The target is a cold-shock protein from Rhodobacterales, a member of a family known for binding single-stranded nucleic acids. Its site is a sheet surface rich in aromatic side chains, bordered by charged loops and a short helix.

Target sequence: MANGTVKWFNPGKGFGFIQPENGRKDVFLHISALERAGLSQIDDGQKVTFEIETGRDGRESAKDLELA

The binder is a nanobody with the starting sequence: EVQLVESGGGVVQPGGSLRLSCAASGFTFSTLLLYWYRQAAGIERELIASISIDGYTLYVDSVKGRFTISRDNSENTMYLQMNSLRAEDTGLYYCTADRLIQKGNDWEGKEYWGQGTLVTVSS

Computed backbone of the complex, before any changes:
Amino acid sequence: MANGTVKWFNPGKGFGFIQPENGRKDVFLHISALERAGLSQIDDGQKVTFEIETGRDGRESAKDLELA
Amino acid sequence: EVQLVESGGGVVQPGGSLRLSCAASGFTFSTLLLYWYRQAAGIERELIASISIDGYTLYVDSVKGRFTISRDNSENTMYLQMNSLRAEDTGLYYCTADRLIQKGNDWEGKEYWGQGTLVTVSS
């Protein structure tokens, strides 16, 4: 369980980033995580909770996204 | 430095098809997020299709079901298959890419554009 704030999200491109609490690296946010949470987009600055999973390219991505 | 070159534009009748190609060089192609934009005369550039590094695709409603974006990482090439073309599809089509760059804890996208290839749909 991690907390963070949406840094930005581009719905046309289908991705954005979350800035985690406590200064850790930004976490990749893919539109599929929004879809699983019942969202089609998300505003800059929205506080969220999420789990981190590591993709096959080594990039940390958000899953189990919830609005906080 | 990423370089993008489009090809495959031309003149086609309504209802016809074209396949656009975008050859990429200067960076690891498989790590690029790739897009097609188009621009009709007097109108802003419009993002019409996107494809992620994992192959996830998005389309605007006006092309959904008619256009298909794809990528071939072994050929460093992205494609746009355009079917059931209409007069309103006329325009200059751009291949674009985002290269994701990590600067400390931040991620930034650096955007690259091709020169464009002209598609004219006329009877």

Residues are numbered sequentially along each chain, not by an antibody scheme. The target's strands present W8, F15, F17 and F28, its loops carry K13, K25, D26 and R56, and its helix contributes I31 and E35. Each step applies one or more binder swaps to the baseline, the best design so far. All structures, and all judgments of stronger, weaker or unchanged binding, come from computation rather than measurement.

The first step, Y35W+S50T, weakens predicted binding. In the baseline, Y35 of CDR1 rests against target K13, while S50 of CDR2 grazes target G12 and K13. Both swaps add bulk beside the same loop and may crowd it, but the variant cannot be placed reliably on the target, and this step does not separate their effects.

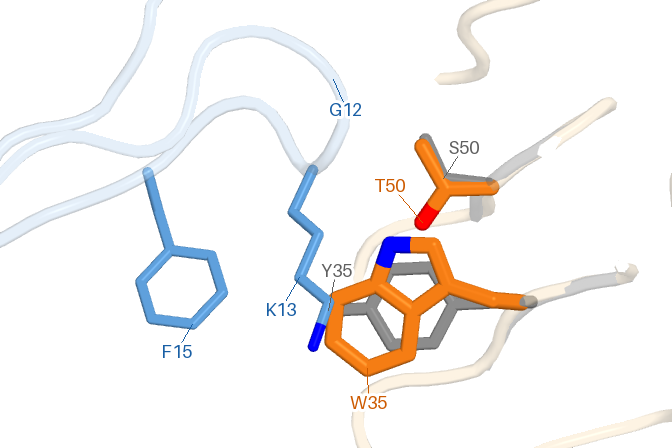
Y35W+S50T overlaid on the baseline pose near target G12, K13 and F15, with old side chains in gray, new ones in orange and target residues in blue. The close-ups each come from a single predicted structure, whose polar contacts are dashed; the text follows the consensus of the predictions, so the two can differ.

With Q102E, predicted binding is about the same. The CDR3 glutamine only brushes target K25, whereas glutamate lies against it and forms a salt bridge. Elsewhere, the bridge between binder D54 and target R56 disappears, so the gain and loss may offset each other. The baseline keeps Q102.

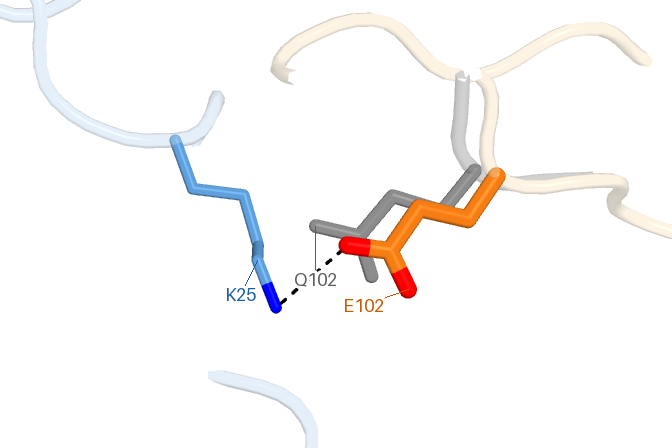
Q102E beside target K25.

Y35W+D54E makes predicted binding much weaker. Besides enlarging the ring next to target K13, it lengthens the CDR2 acid that contacts and pairs with target R56. The charge is preserved, which points toward a problem of shape, although no dependable model of the complex emerges to show one.

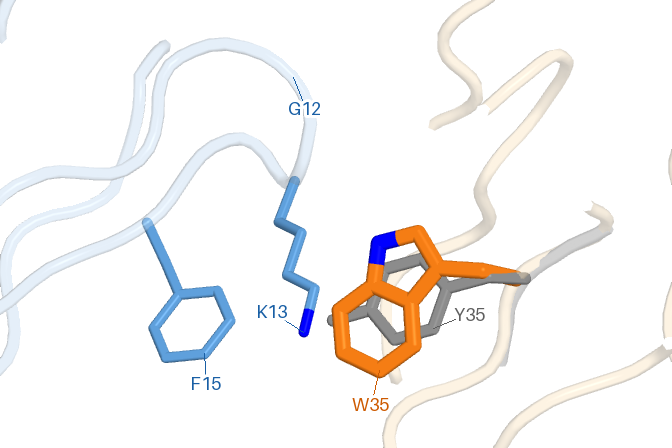
The Y35W swap of this pair, superimposed on the baseline pose with target G12, K13 and F15.

Y35W alone also gives much weaker predicted binding, so this swap needs no partner to do harm. The variant again has no trustworthy placement. A reasonable inference is that the space beside target K13 accommodates tyrosine but not the broader double ring of tryptophan, consistent with all three variants that carry it.

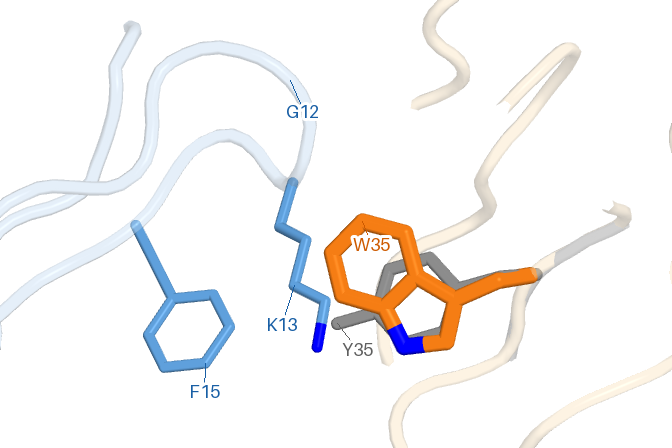
Y35W laid over the baseline pose, with target G12, K13 and F15.

The next swap, Q102T, leaves predicted binding essentially unchanged. The shorter threonine gives up the faint contact with target K25 and finds no stable replacement, and binder D54 again loses its bridge to target R56. Neither the glutamine nor that bridge appears to contribute much, and the baseline stays as it is.

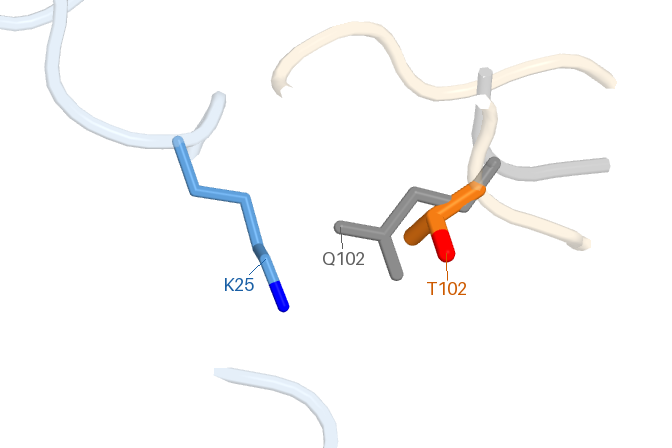
Q102T next to target K25.

Predicted binding is far weaker after E111W. The baseline's CDR3 glutamate forms a salt bridge with target K13, a lysine that binder D98 also engages. Tryptophan removes the charge and introduces a large ring. Either could be responsible, since the modelled complex is too uncertain to reveal the new contacts.

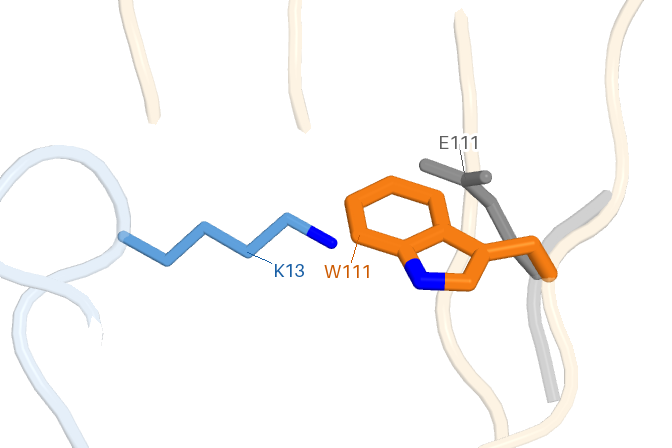
E111W placed on the baseline pose beside target K13.

S50L yields weaker predicted binding. The small serine sits just within reach of target G12 and K13, and the leucine variant has no reliable bound arrangement. Together with the earlier variant containing threonine, this suggests little spare room where CDR2 meets that loop.

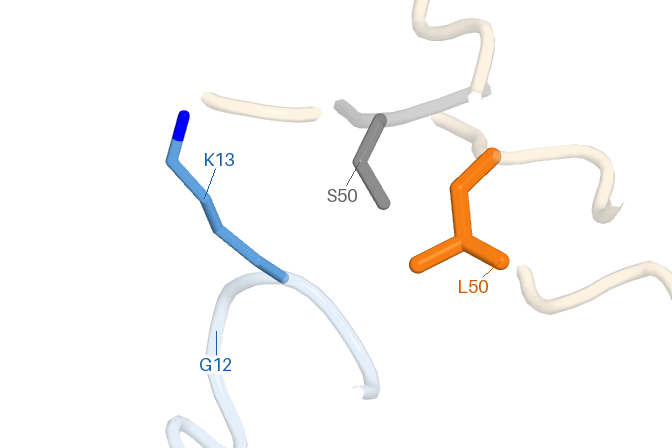
S50L with target G12 and K13.

For N105I, predicted binding holds about level. The CDR3 asparagine hydrogen-bonds to the backbone of target G23 and lies along R24 and K25. Isoleucine retains only the backbone-to-backbone hydrogen bond with target D26, and the bridge from binder D54 to target R56 is also lost. The tolerance suggests that main-chain pairing matters more here than the side chain. The swap is not carried forward.

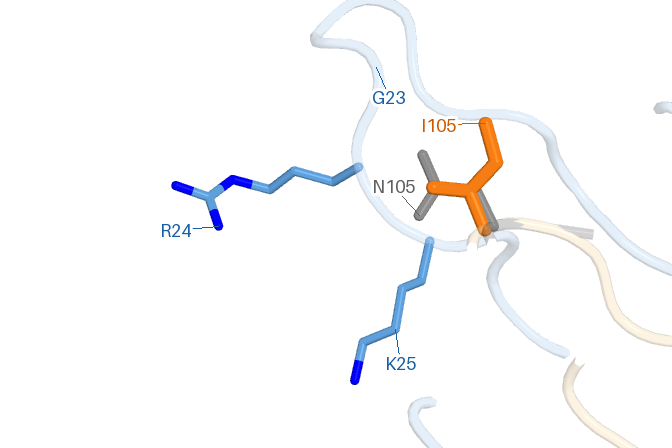
N105I alongside target G23, R24 and K25.

L33F strengthens predicted binding and enters the baseline. Leucine at this CDR1 position contacts target F15, while phenylalanine reaches both F15 and F28. Exposed aromatic rings offer a broad nonpolar surface, and the larger, flatter side chain probably covers more of it without burying any polar group.

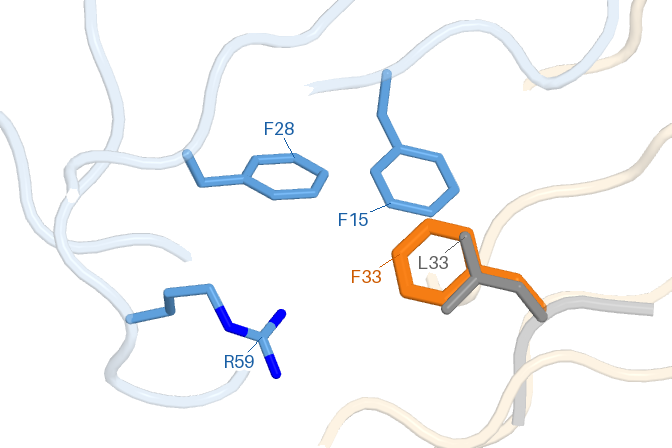
L33F facing target F15, F28 and R59.

The pair F33L+D106S has little net effect on predicted binding. Returning to leucine forfeits the contact with target F28. In CDR3, serine replaces a salt bridge to target K7 with a hydrogen bond, but it also removes a negative charge close to target D26. Because leucine alone is less favorable than phenylalanine, D106S appears to compensate, perhaps by relieving that repulsion. The baseline retains F33 and D106.

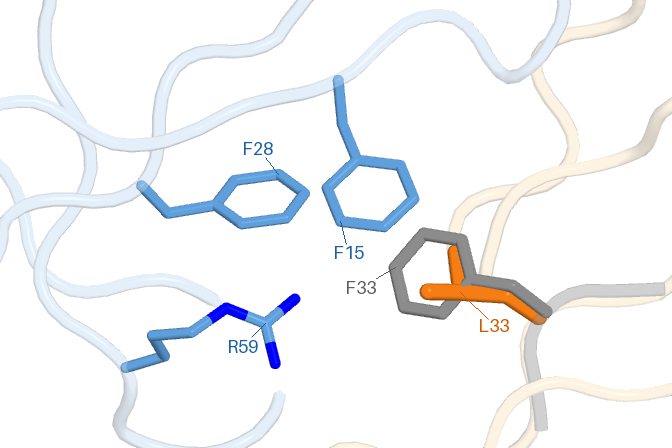
The F33L swap near target F15, F28 and R59.

D54W+D98W weakens predicted binding sharply. Both aspartates form salt bridges in the baseline, D54 with target R56 and D98, in CDR3, with target K13. The tryptophans can form neither, and their positions cannot be modelled with confidence. Earlier variants tolerate losing the R56 bridge, which casts suspicion on D98W, but added bulk at position 54 could also be at fault.

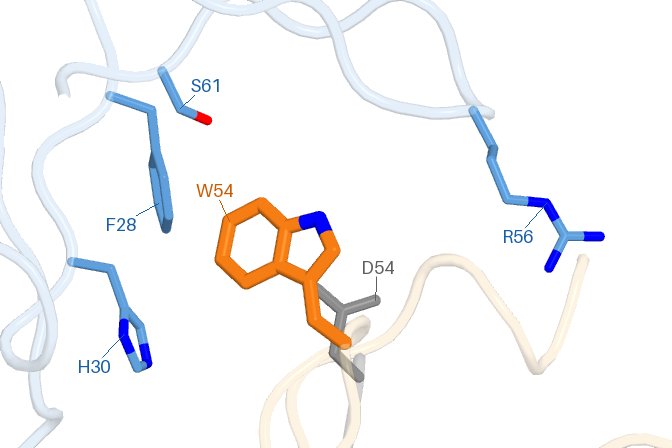
The D54W swap overlaid on the baseline pose, among target F28, H30, R56 and S61.

With G109V, predicted binding is stronger, and the swap is kept. Glycine at this CDR3 position makes no lasting contact, whereas valine settles against target W8 and F15. A compact hydrophobic side chain seems to cover a part of the aromatic surface that glycine leaves open. Valine may also restrict the flexibility of the loop.

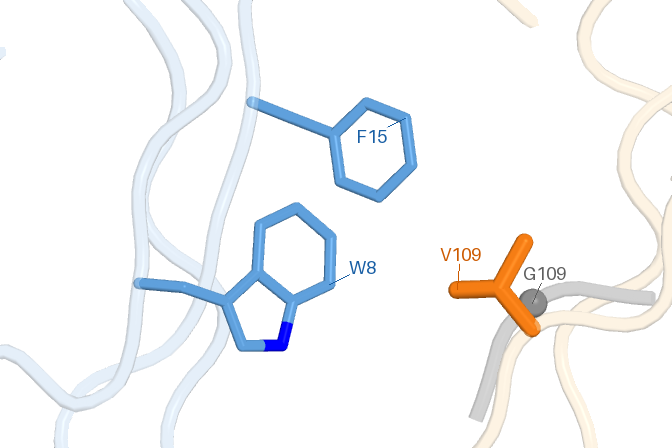
G109V beside target W8 and F15.

Combining Q102E+D106S gives stronger predicted binding, and both swaps join the baseline. Binder Q102 by now rests against target K25, and glutamate keeps that contact while adding a salt bridge. Serine at 106 gives up the bridge to target K7 and only skims K7 and D26, but no longer sets a like charge beside D26. In effect, an acid moves from mixed surroundings to a more complementary spot. That may explain the gain, although neither swap is isolated on this baseline and Q102E alone is neutral on the starting design.

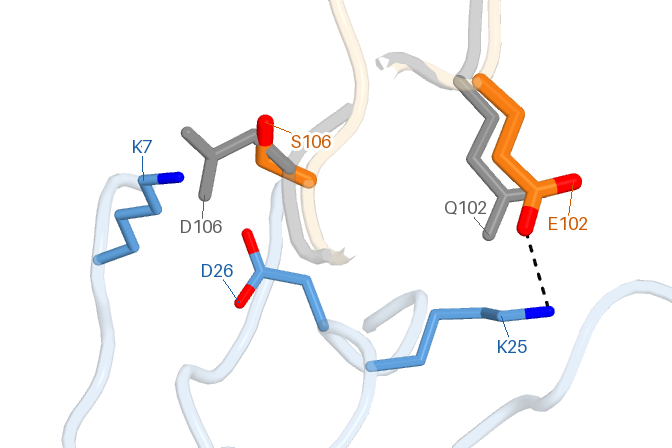
Q102E+D106S with target K7, K25 and D26.

N105R+W107Y produces no clear shift in predicted binding. Arginine preserves the hydrogen bonds to the backbone of target G23 and D26, and lies against G23 and K25 instead of R24 and K25. Tyrosine keeps the tryptophan's contacts with target F17 and R59, exchanging D26 for K25. The main interactions thus survive, which plausibly accounts for the similar result, and neither swap is adopted.

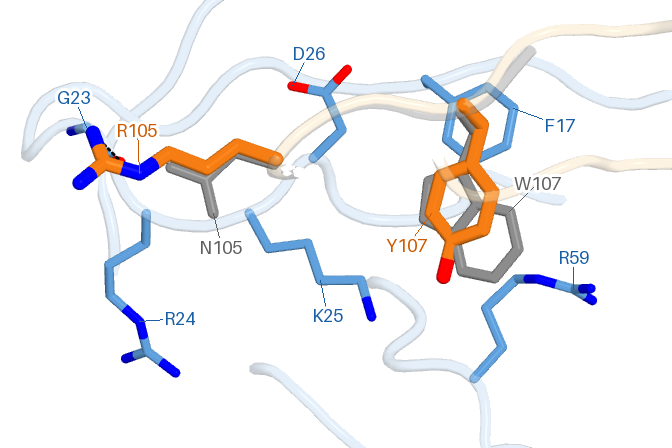
N105R+W107Y among target F17, G23, R24, K25, D26 and R59.

After I53V, predicted binding is much as before. The CDR2 isoleucine makes only glancing contact with target D57 and R59, and valine, one carbon smaller, still grazes R59. The position appears peripheral, and I53 remains in the baseline.

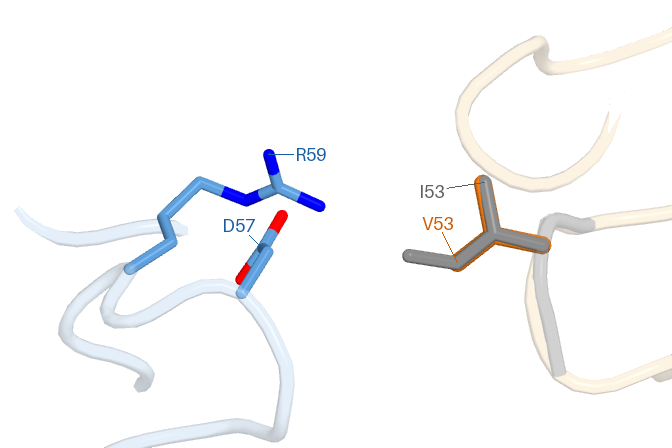
I53V near target D57 and R59.

F33S+S50L leaves predicted binding far weaker. Serine at 33 loses the packing against target F15 and F28. Binder S50, which in this baseline hydrogen-bonds to the backbone of target G12, becomes a leucine that merely brushes K13 and G14. New contacts appear elsewhere: binder Y35 and Y37 hydrogen-bond to the backbone of target K13 and G12, respectively, and binder D98 meets target F15. These evidently do not make up the loss. Both swaps probably contribute, given the earlier results at each position.

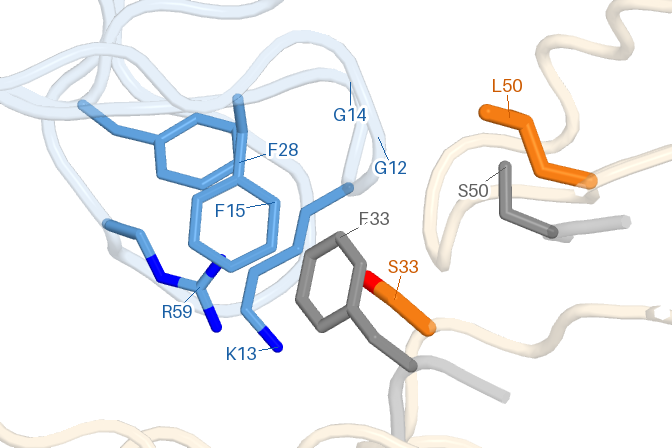
F33S+S50L with target G12, K13, G14, F15, F28 and R59.

The best design overall carries L33F+Q102E+D106S+G109V. Its predicted binding is much stronger than that of the starting nanobody, and its interface is modelled with confidence.

Final sequence: EVQLVESGGGVVQPGGSLRLSCAASGFTFSTLFLYWYRQAAGIERELIASISIDGYTLYVDSVKGRFTISRDNSENTMYLQMNSLRAEDTGLYYCTADRLIEKGNSWEVKEYWGQGTLVTVSS

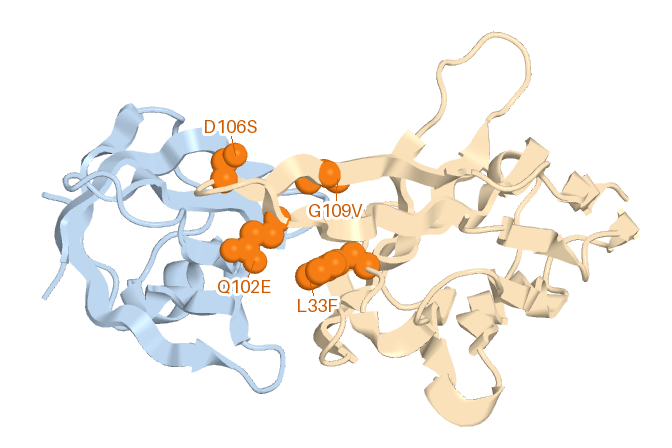
The whole final complex, with the target in pale blue, the binder in pale orange and the side chains that differ from the start as orange spheres.

The predictions favor a binder that covers this target's aromatic surface with hydrophobic side chains. Binder F33 spans target F15 and F28, binder L100 contacts those rings and R59, and binder V109 rests on target W8. An aromatic residue at binder position 107 meets target F17 and R59, with tyrosine tolerated in the one pairing tested. Toward the helix, binder Y56 contacts target H30 and I31 and hydrogen-bonds to E35, while binder L58 adds packing on I31. The roles of Y56, L58 and L100 rest on modelled contacts alone, since no step varies them.

Around that core, the predictions favor carefully placed acids: D98 and E111 retained near target K13, and E102 facing target K25, together with a small neutral residue at 106 beside target D26. Binder position 105 pairs with the target backbone and accepts quite different side chains, while the bridge from binder D54 to target R56 appears dispensable. The changes to avoid are enlarging binder Y35 or S50 against the target's G12 and K13 loop, replacing the acids near K13 with bulky rings, and giving up the hydrophobic contact at position 33.